Swapping residues in a nanobody against a TfoX domain protein

The target is a TfoX N-terminal domain-containing protein from Actinomycetes.

Target sequence: MLTGALALSMAYDEELADRIREVLSGETGVTEKAMFGGLAFLRNGNMAVAANREGHIMVRVPREETEEILGRDHVEPMVMSGREIKGWVHVDKAGVAADDQLRDWVRLGWDLVATLPPK

Starting nanobody, numbered sequentially along its chain: QVQLVESGGGLVQAGGSLRLSCAASGRTSSIDEMGWFRQAPGKERESVAAILINFPFTHYADSVKGRFTISRDNSKNTVYLQMNSLKPEDTAVYYCAAAGWTDGSTGGAIVYWGQGTQVTVSS

Co-folded model of the target and the binder:
């Protein structure tokens, strides 16, 4: 039987995770949670961003801004049970290739969840 | 403490569909995530799809995106994998998995696995 630690550690791009850690390296309240689909970064229990194995990020965005943000290059909708989910977007590898691109996306999700009650 | 029972596997022609189910029982309140992995002969086990229990968040491997859909029932104890437009490359044993989150810095997660169900897609 494979242990859960091995399966979870291979669920995300480790280099991308390190880049996200660098963006957040002055922040408090940071928790990382390994998932089957990636590594989530939470601020006071609220998920802000996640990195997957393919080098994509998933970013929490304001629900009312989701459609506008989906109009940007390299951004795709999150789909759950066949429906597009407001409040989250996928950003592909090209969309976070430069460090300032990644920083801007990570800051968007991170600053948004600061407005939410702690969990 | 958590037991997972899979169903729905079988033999199907390329282009066909199957629906897998996984029912969790036992101490299910400790589960934060459920999902599906698969292992083809001679290959390592890989993530296929996952769903968080308490967040509106799903993940799909690129190879199945647009073809497979993970969902859960209202009780949050059963997850489904709808597999459409199946290809011979999807042939594998499919395993249901459930996990409680762990801090990435603190040690291994506890992951519960089902027994696996064979999916065979013929050309």
């Amino acid at each position: 039987m494979l242990t859960g630690a091995l399966a979870l550690s291979m669920a995300y791009d480790e280099e991308l995770a390190d880049r996200i850690r660098e963006v957040l390296s002055g922040e408090t309240g940071v928790t990382e949670k390994a998932m089957f689909g990636g590594l989530a970064f939470l601020r006071n229990g609220n998920m802000a961003v996640a990195a997957n194995r393919e080098g994509h990020i998933m970013v929490r965005v304001p629900r009312e801004e989701t459609e506008e943000i989906l109009g940007r290059d390299h951004v795709e909708p999150m789909v759950m049970s066949g429906r597009e989910i407001k409040g989250w977007v996928h950003v592909d590898k090209a969309g976070v290739a430069a460090d300032d691109q990644l920083r801007d996306w990570v800051r968007l999700g991170w600053d948004l969840v600061a407005t939410l009650p702690p969990k | 403490q958590v037991q997972l029972v899979e169903s729905g596997g079988g033999l199907v022609q390329a282009g066909g569909s199957l629906r897998l189910s996984c029912a969790a029982s036992g101490r299910t309140s400790s589960i934060d995530e459920m999902g599906w992995f698969r292992q083809a002969p001679g290959k390592e086990r890989e993530s296929v799809a996952a769903i968080l229990i308490n967040f509106p968040f799903t993940h799909y491997a690129d190879s199945v995106k647009g073809r497979f859909t993970i969902s859960r029932d209202n009780s949050k104890n059963t997850v489904y994998l709808q597999m459409n437009s199946l290809k011979p490359e999807d042939t594998a044993v499919y395993y249901c998995a459930a996990a409680g989150w762990t801090d990435g810095s603190t040690g291994g997660a506890i992951v519960y696995w089902g027994q696996g169900t064979q999916v065979t897609v013929s050309s």

None of these binders was made or tested, and all structures and binding effects are predictions.

The first round swapped the binder's proline 56 to tryptophan in CDR2, where the proline rested against target Met80. The predicted effect was strongly negative. The variant had no reliable docked position, perhaps because the loop needed proline's rigid backbone.

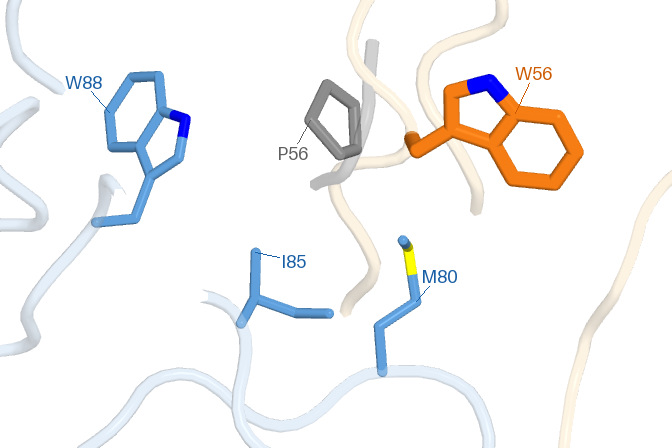
Proline 56 to tryptophan near target Met80, Ile85 and Trp88, with the old side chain gray, the new one orange and target residues blue. These views use one predicted model apiece and draw its polar contacts as dashes; only those that persist from model to model count as bonds in the text.

Round two changed threonine 58 to arginine, also in CDR2. The threonine touched target Met80 and hydrogen-bonded to the backbone of Val79. This was predicted to be damaging, and the binding mode became uncertain. A long, charged side chain may fit poorly so close to the target's backbone.

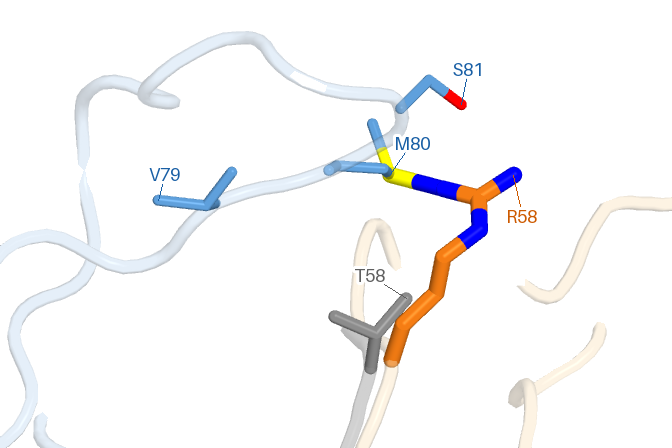
Threonine 58 to arginine beside target Val79, Met80 and Ser81.

Round three combined glycine 35 to glutamine in CDR1, isoleucine 51 to valine in CDR2 and alanine 99 to leucine in CDR3. The glycine grazed target Phe36, the alanine pressed against it, and the isoleucine met target Met80. The result was a poorer predicted binder with no dependable placement. Crowding around Phe36 was plausible, but no single swap could be blamed.

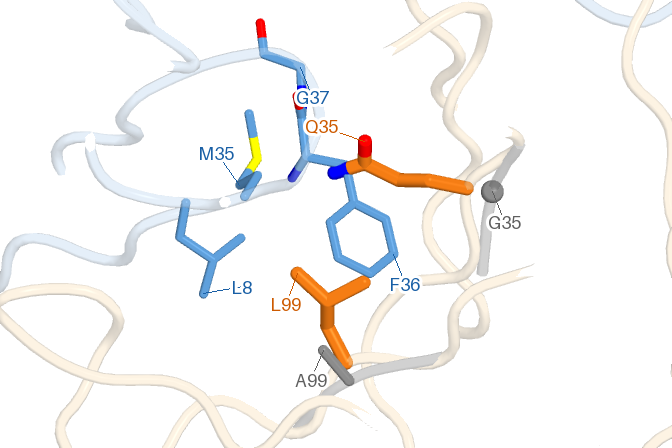
Glycine 35 to glutamine and alanine 99 to leucine, overlaid on the parent's pose near target Met35 and Phe36.

Next came isoleucine 51 to leucine, proline 56 to threonine and, in CDR3, glycine 108 to alanine. The first two residues lay against target Met80, while the glycine had no regular partner. The set was computed to be highly unfavorable, and its docking was unresolved. Losing the proline was a suspect, though not one this round isolated.

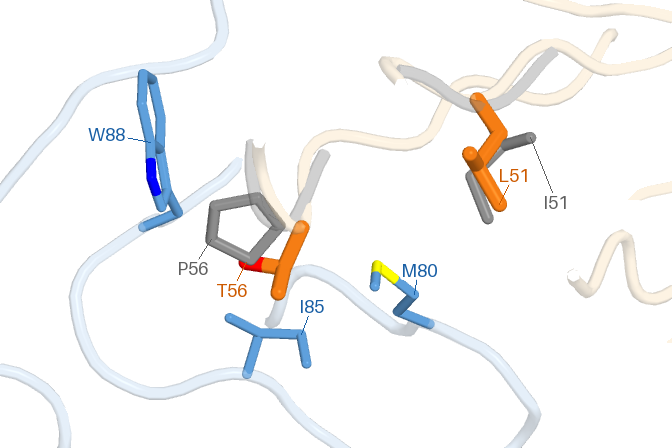
Proline 56 to threonine and isoleucine 51 to leucine, overlaid on the parent's pose near target Met80, Ile85 and Trp88.

Round five brought phenylalanine 55 to glutamate in CDR2, with glycine 108 to valine and valine 111 to threonine in CDR3. Phe55 had touched target Met47, Gly108 nothing consistently, and Val111 target Gly4 and Phe36. The combination was predicted to be advantageous and became the parent. In a shifted pose, Glu55 kept the Met47 contact and formed a salt bridge with target Arg60. Val108 settled against target Ala34, Met35 and Phe36, while Thr111 lost steady contact. Binder Asp62 also paired with target Arg53. Charge pairing and new nonpolar packing could both have helped.

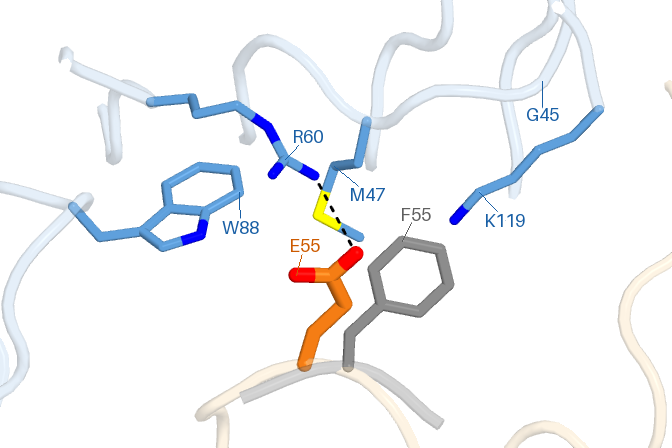
Phenylalanine 55 to glutamate among target Met47, Arg60, Trp88 and Lys119.

Round six swapped isoleucine 110 to leucine, at a CDR3 position that leaned on target Phe36. The predicted effect was negative. Leucine made no lasting target contact, and binder Asp62 lost its salt bridge. The two side chains are the same size, so the position of the branch probably mattered.

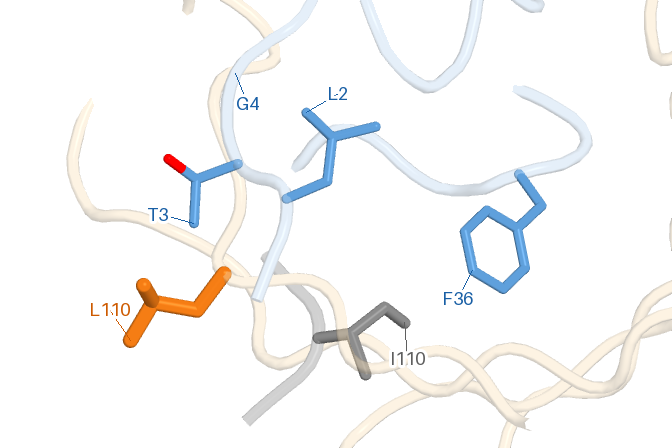
Isoleucine 110 to leucine near target Leu2, Gly4 and Phe36.

Round seven turned the binder's glutamate 55 to lysine, replacing the partner of target Met47 and Arg60. The variant was a far poorer predicted binder. No convincing complex emerged, consistent with repulsion between the lysine and target Arg60 and Lys119.

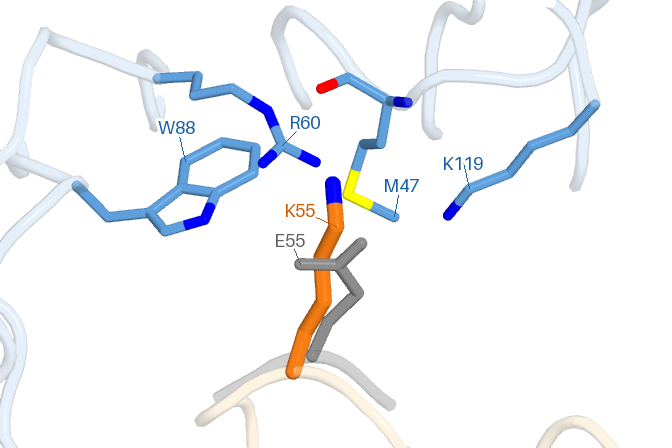
Glutamate 55 to lysine, overlaid on the parent's pose near target Met47, Arg60 and Lys119.

In round eight, the swap was phenylalanine 57 to leucine. This CDR2 ring sat among target Met35, Met47, Met58, Met78 and Trp88. The change was predicted to be tolerated, with no real gain, so the parent stayed. Leucine reached only Met78 and Trp88, but the pose moved, bringing binder Leu52 onto target Met47 and binder Ala97 onto target Phe36. A smaller hydrophobic residue apparently sufficed when others made up some of the packing.

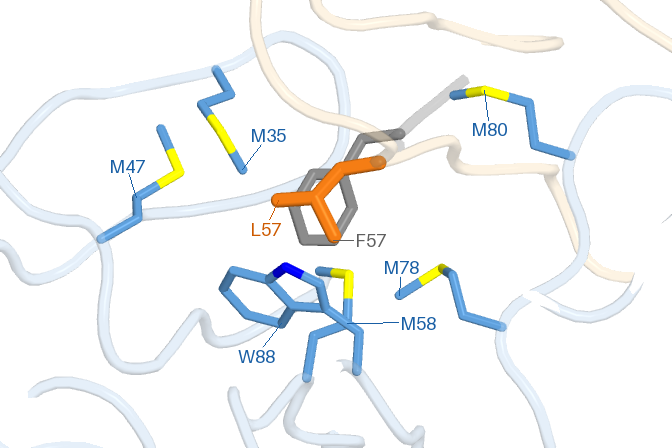
Phenylalanine 57 to leucine among target Met35, Met47, Met58, Met78 and Trp88.

Round nine tried leucine 52 to tyrosine, where CDR2 met target Met35. It was computed to be unfavorable. The tyrosine lay against target Lys33 and Met47 instead, hydrogen-bonding to the lysine. The binder shifted and gained salt bridges to target Lys33 and Lys119, but its Pro56 left target Trp88 and its Glu55 left Met47. The new polar contacts seemingly did not repay the disturbed packing.

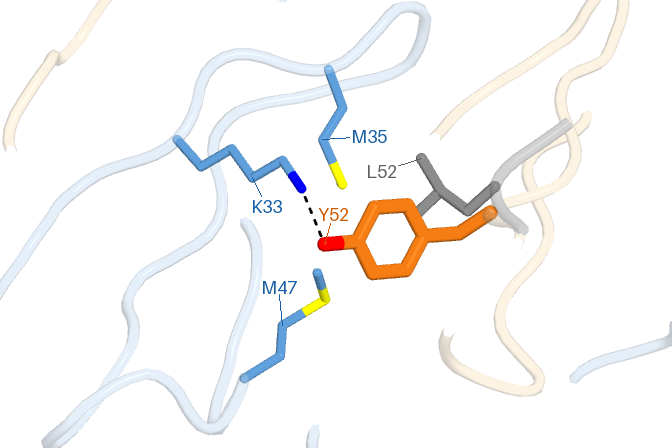
Leucine 52 to tyrosine near target Lys33, Met35 and Met47.

Round ten took the binder's glutamate 55, which contacted target Met47 and Arg60, to threonine. The swap was predicted to be damaging. Threonine only brushed target Met80, and in the altered pose binder Phe57 lost target Trp88. A short, neutral side chain presumably could not replace the salt bridge.

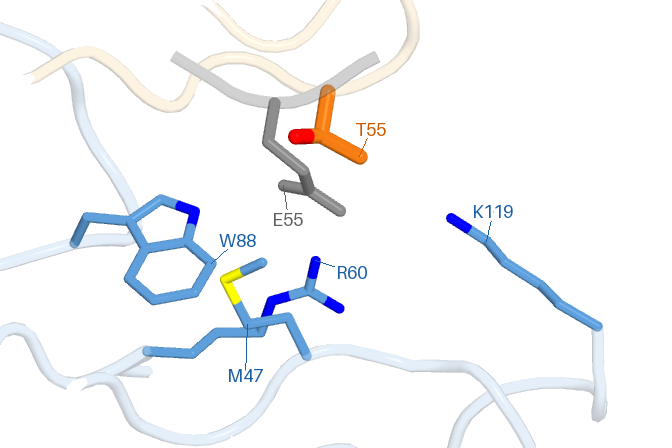
Glutamate 55 to threonine near target Met47, Arg60 and Lys119.

Round eleven changed the same glutamate 55 to phenylalanine, the starting residue, while keeping binder Val108 and Thr111. The predicted effect was negative. The ring made only glancing contact with target Arg60, and binder Phe57 lost target Met47. This comparison isolated the glutamate as a contributor in round five, probably through its charge.

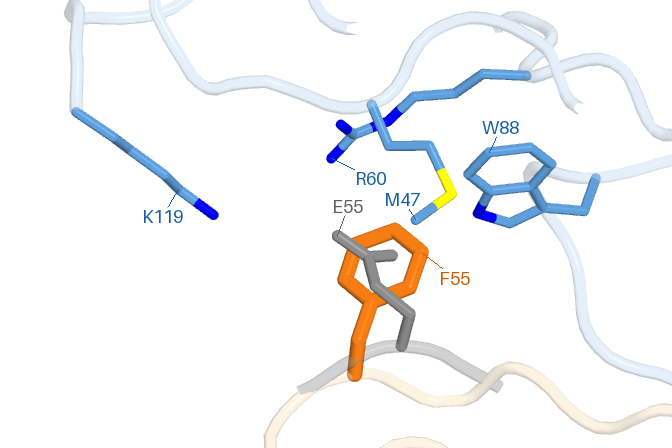
Glutamate 55 to phenylalanine near target Met47, Arg60 and Lys119.

Round twelve swapped the binder's proline 56 to glycine. In this parent, the proline nestled against target Met80, Ile85 and Trp88. The change was predicted to be severely damaging, and the variant found no trustworthy pose. With both a larger and a smaller replacement faring badly, proline's hold on the loop's shape seemed a likelier explanation than size alone.

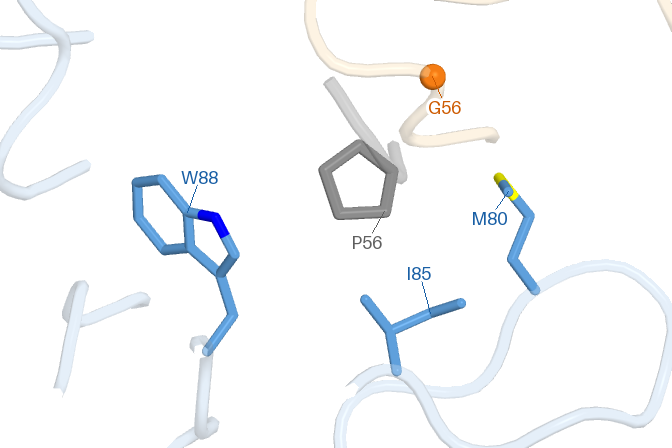
Proline 56 to glycine beside target Met80, Ile85 and Trp88.

Round thirteen rewrote CDR2 with leucine 52 to glutamate, proline 56 to isoleucine and phenylalanine 57 to proline. Together, the old residues covered the target's methionine-rich patch, along with its Ile85 and Trp88. The trio was computed to be very unfavorable, and the complex could not be placed with confidence. Adding charge, moving the proline and removing the ring could each have contributed.

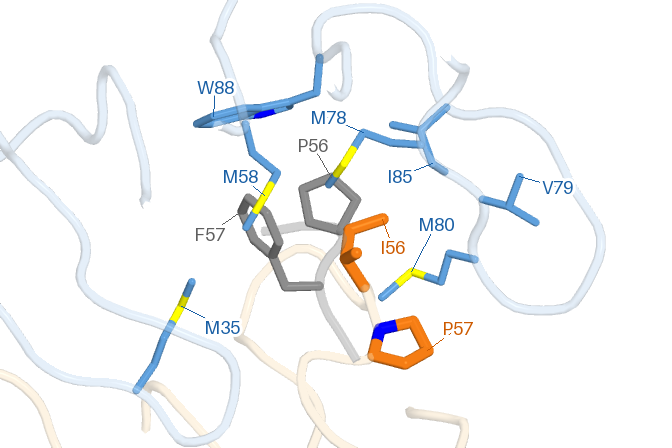
Phenylalanine 57 to proline and proline 56 to isoleucine, overlaid on the parent's pose near target Met58, Met78, Met80 and Trp88.

Round fourteen joined glutamate 33 to tryptophan in CDR1, glutamate 55 to aspartate in CDR2 and tryptophan 101 to glutamine in CDR3. Glu33 lay on target Met35 and Phe36 and hydrogen-bonded to the latter's backbone. Glu55 met target Met47 and Arg60, and Trp101 covered target Lys33, Met35, Leu42 and Met47. This was a much poorer predicted binder, with no clear binding mode. A hydrogen bond, a salt bridge and broad packing were all at stake, so aspartate could not be judged separately.

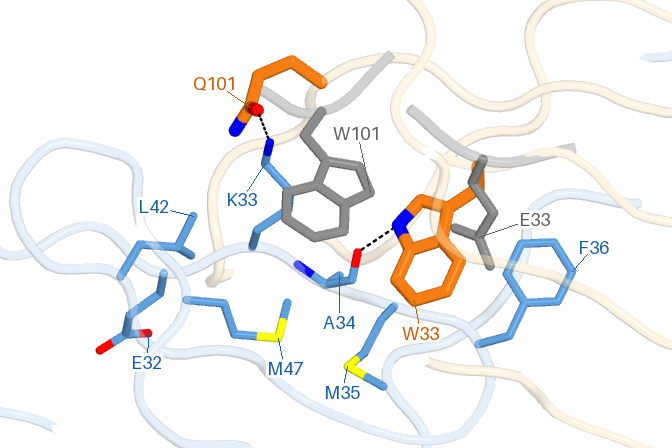
Glutamate 33 to tryptophan and tryptophan 101 to glutamine near target Lys33, Met35, Phe36 and Met47.

Round fifteen changed glycine 100 to glutamate, at a CDR3 position with no steady hold on the target. The predicted effect was strongly positive, and this variant became the parent. The glutamate made no steady contact either. Elsewhere, binder Glu55 gained a salt bridge to target Lys119, binder Leu52 took over from it on target Met47, and binder Thr58 regained a hydrogen bond to target Val79, lost in round five. Binder Pro56 moved off target Met80 and Ile85. Replacing glycine may have steadied CDR3, but the contacts did not directly explain the gain.

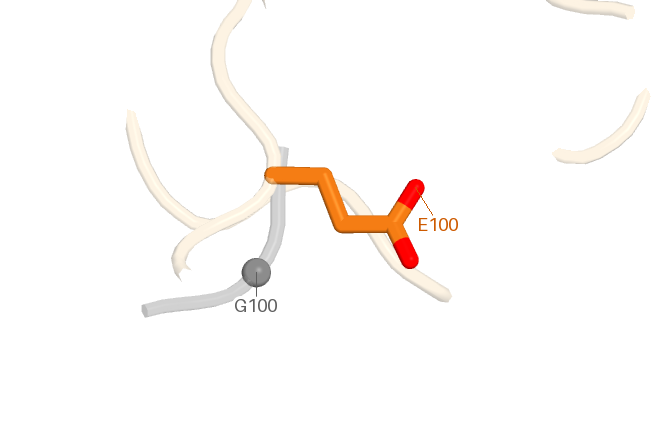
Glycine 100 to glutamate, with no target residue close enough to be drawn.

Round sixteen swapped methionine 34 to threonine, at a CDR1 position that just skimmed target Phe36. It was computed to be unfavorable. Threonine skimmed the same ring, so the contacts offered no explanation. This position usually faces a nanobody's core, which may have suffered.

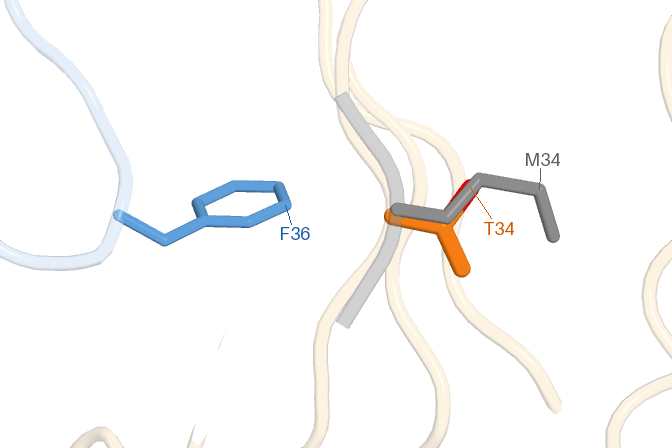
Methionine 34 to threonine near target Phe36.

Round seventeen tried the binder's phenylalanine 57 to histidine, amid target Met35, Met47, Met58, Met78 and Trp88. The variant was a poorer predicted binder. Histidine retained all of those partners except Met58. Since leucine had been tolerated with less contact, the likely problem was a polar ring in oily surroundings.

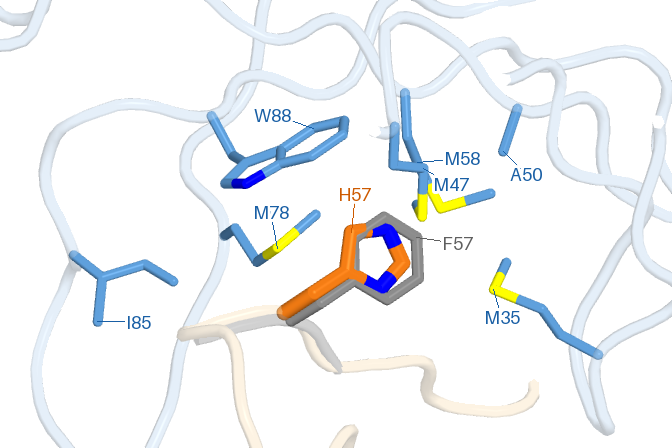
Phenylalanine 57 to histidine among target Met35, Met47, Met58, Met78 and Trp88.

Round eighteen combined glutamate 33 to phenylalanine, histidine 59 to serine in CDR2 and alanine 99 to phenylalanine. Glu33 had held target Met35 and Phe36, including the backbone hydrogen bond, while His59 touched target Gly37 and Ala99 touched Phe36. The set was predicted to be highly damaging. Phe33 barely reached the target, Ser59 moved onto target Phe36, and Phe99 had no stable partner. The pose shifted, and binder Thr58 and Tyr60 lost their hydrogen bonds to target Val79. The added rings may have been too bulky, though the swaps could not be separated.

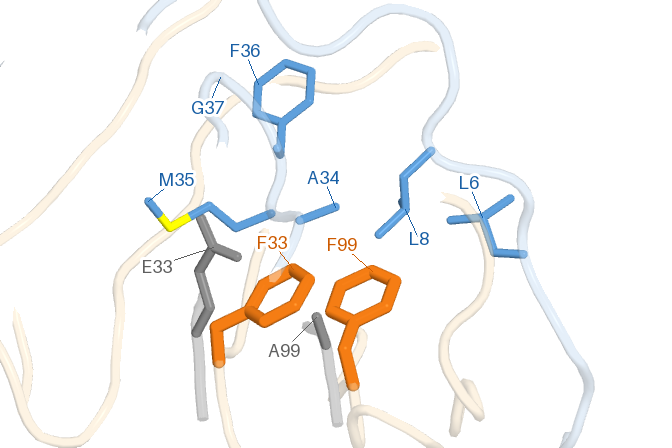
Glutamate 33 to phenylalanine and alanine 99 to phenylalanine near target Met35, Phe36 and Gly37.

The best design was the round fifteen variant, carrying Glu55, Glu100, Val108 and Thr111. It was a far better predicted binder than the start, although its modelled interface was only moderately certain.

Final sequence: QVQLVESGGGLVQAGGSLRLSCAASGRTSSIDEMGWFRQAPGKERESVAAILINEPFTHYADSVKGRFTISRDNSKNTVYLQMNSLKPEDTAVYYCAAAEWTDGSTGVAITYWGQGTQVTVSS

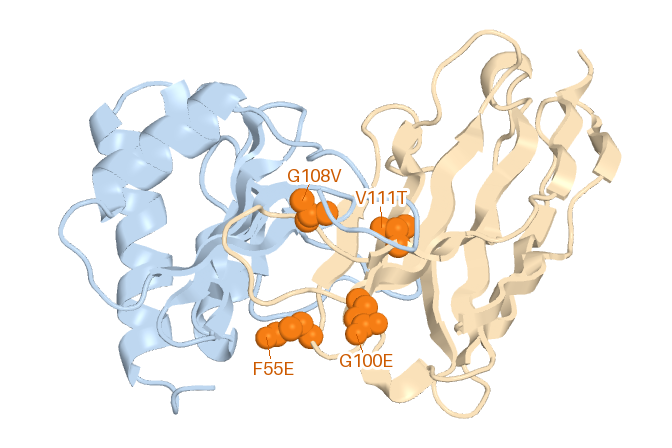
The final complex, with the target pale blue, the binder pale orange and side chains that differ from the start as orange spheres.

Overall, the predictions favored a binder that surrounded target Phe36 and covered the neighboring methionines. Around Phe36, that meant small residues such as binder Ala50, Ala97 and Ala99, the ring of binder Phe37, and binder Glu33 bonding to the target's backbone. Over the methionines, it meant nonpolar side chains: leucine at binder position 52, phenylalanine or leucine at 57 and tryptophan at 101. Binder Thr58, Tyr60 and Ile70 hydrogen-bonded along the target's Val79 to Ser81 loop.

The predictions also favored glutamate at binder position 55, facing target Arg60 and Lys119, along with proline at 56 and glutamate at 100, both perhaps shaping their loops. They argued against lysine or the neutral residues tried at 55, any tested replacement of Pro56, a polar ring at 57, added bulk at 52 or 58, and the swaps tried at Met34 and Ile110. Larger residues at 33 and 99 also looked risky, though they were only tried alongside other swaps.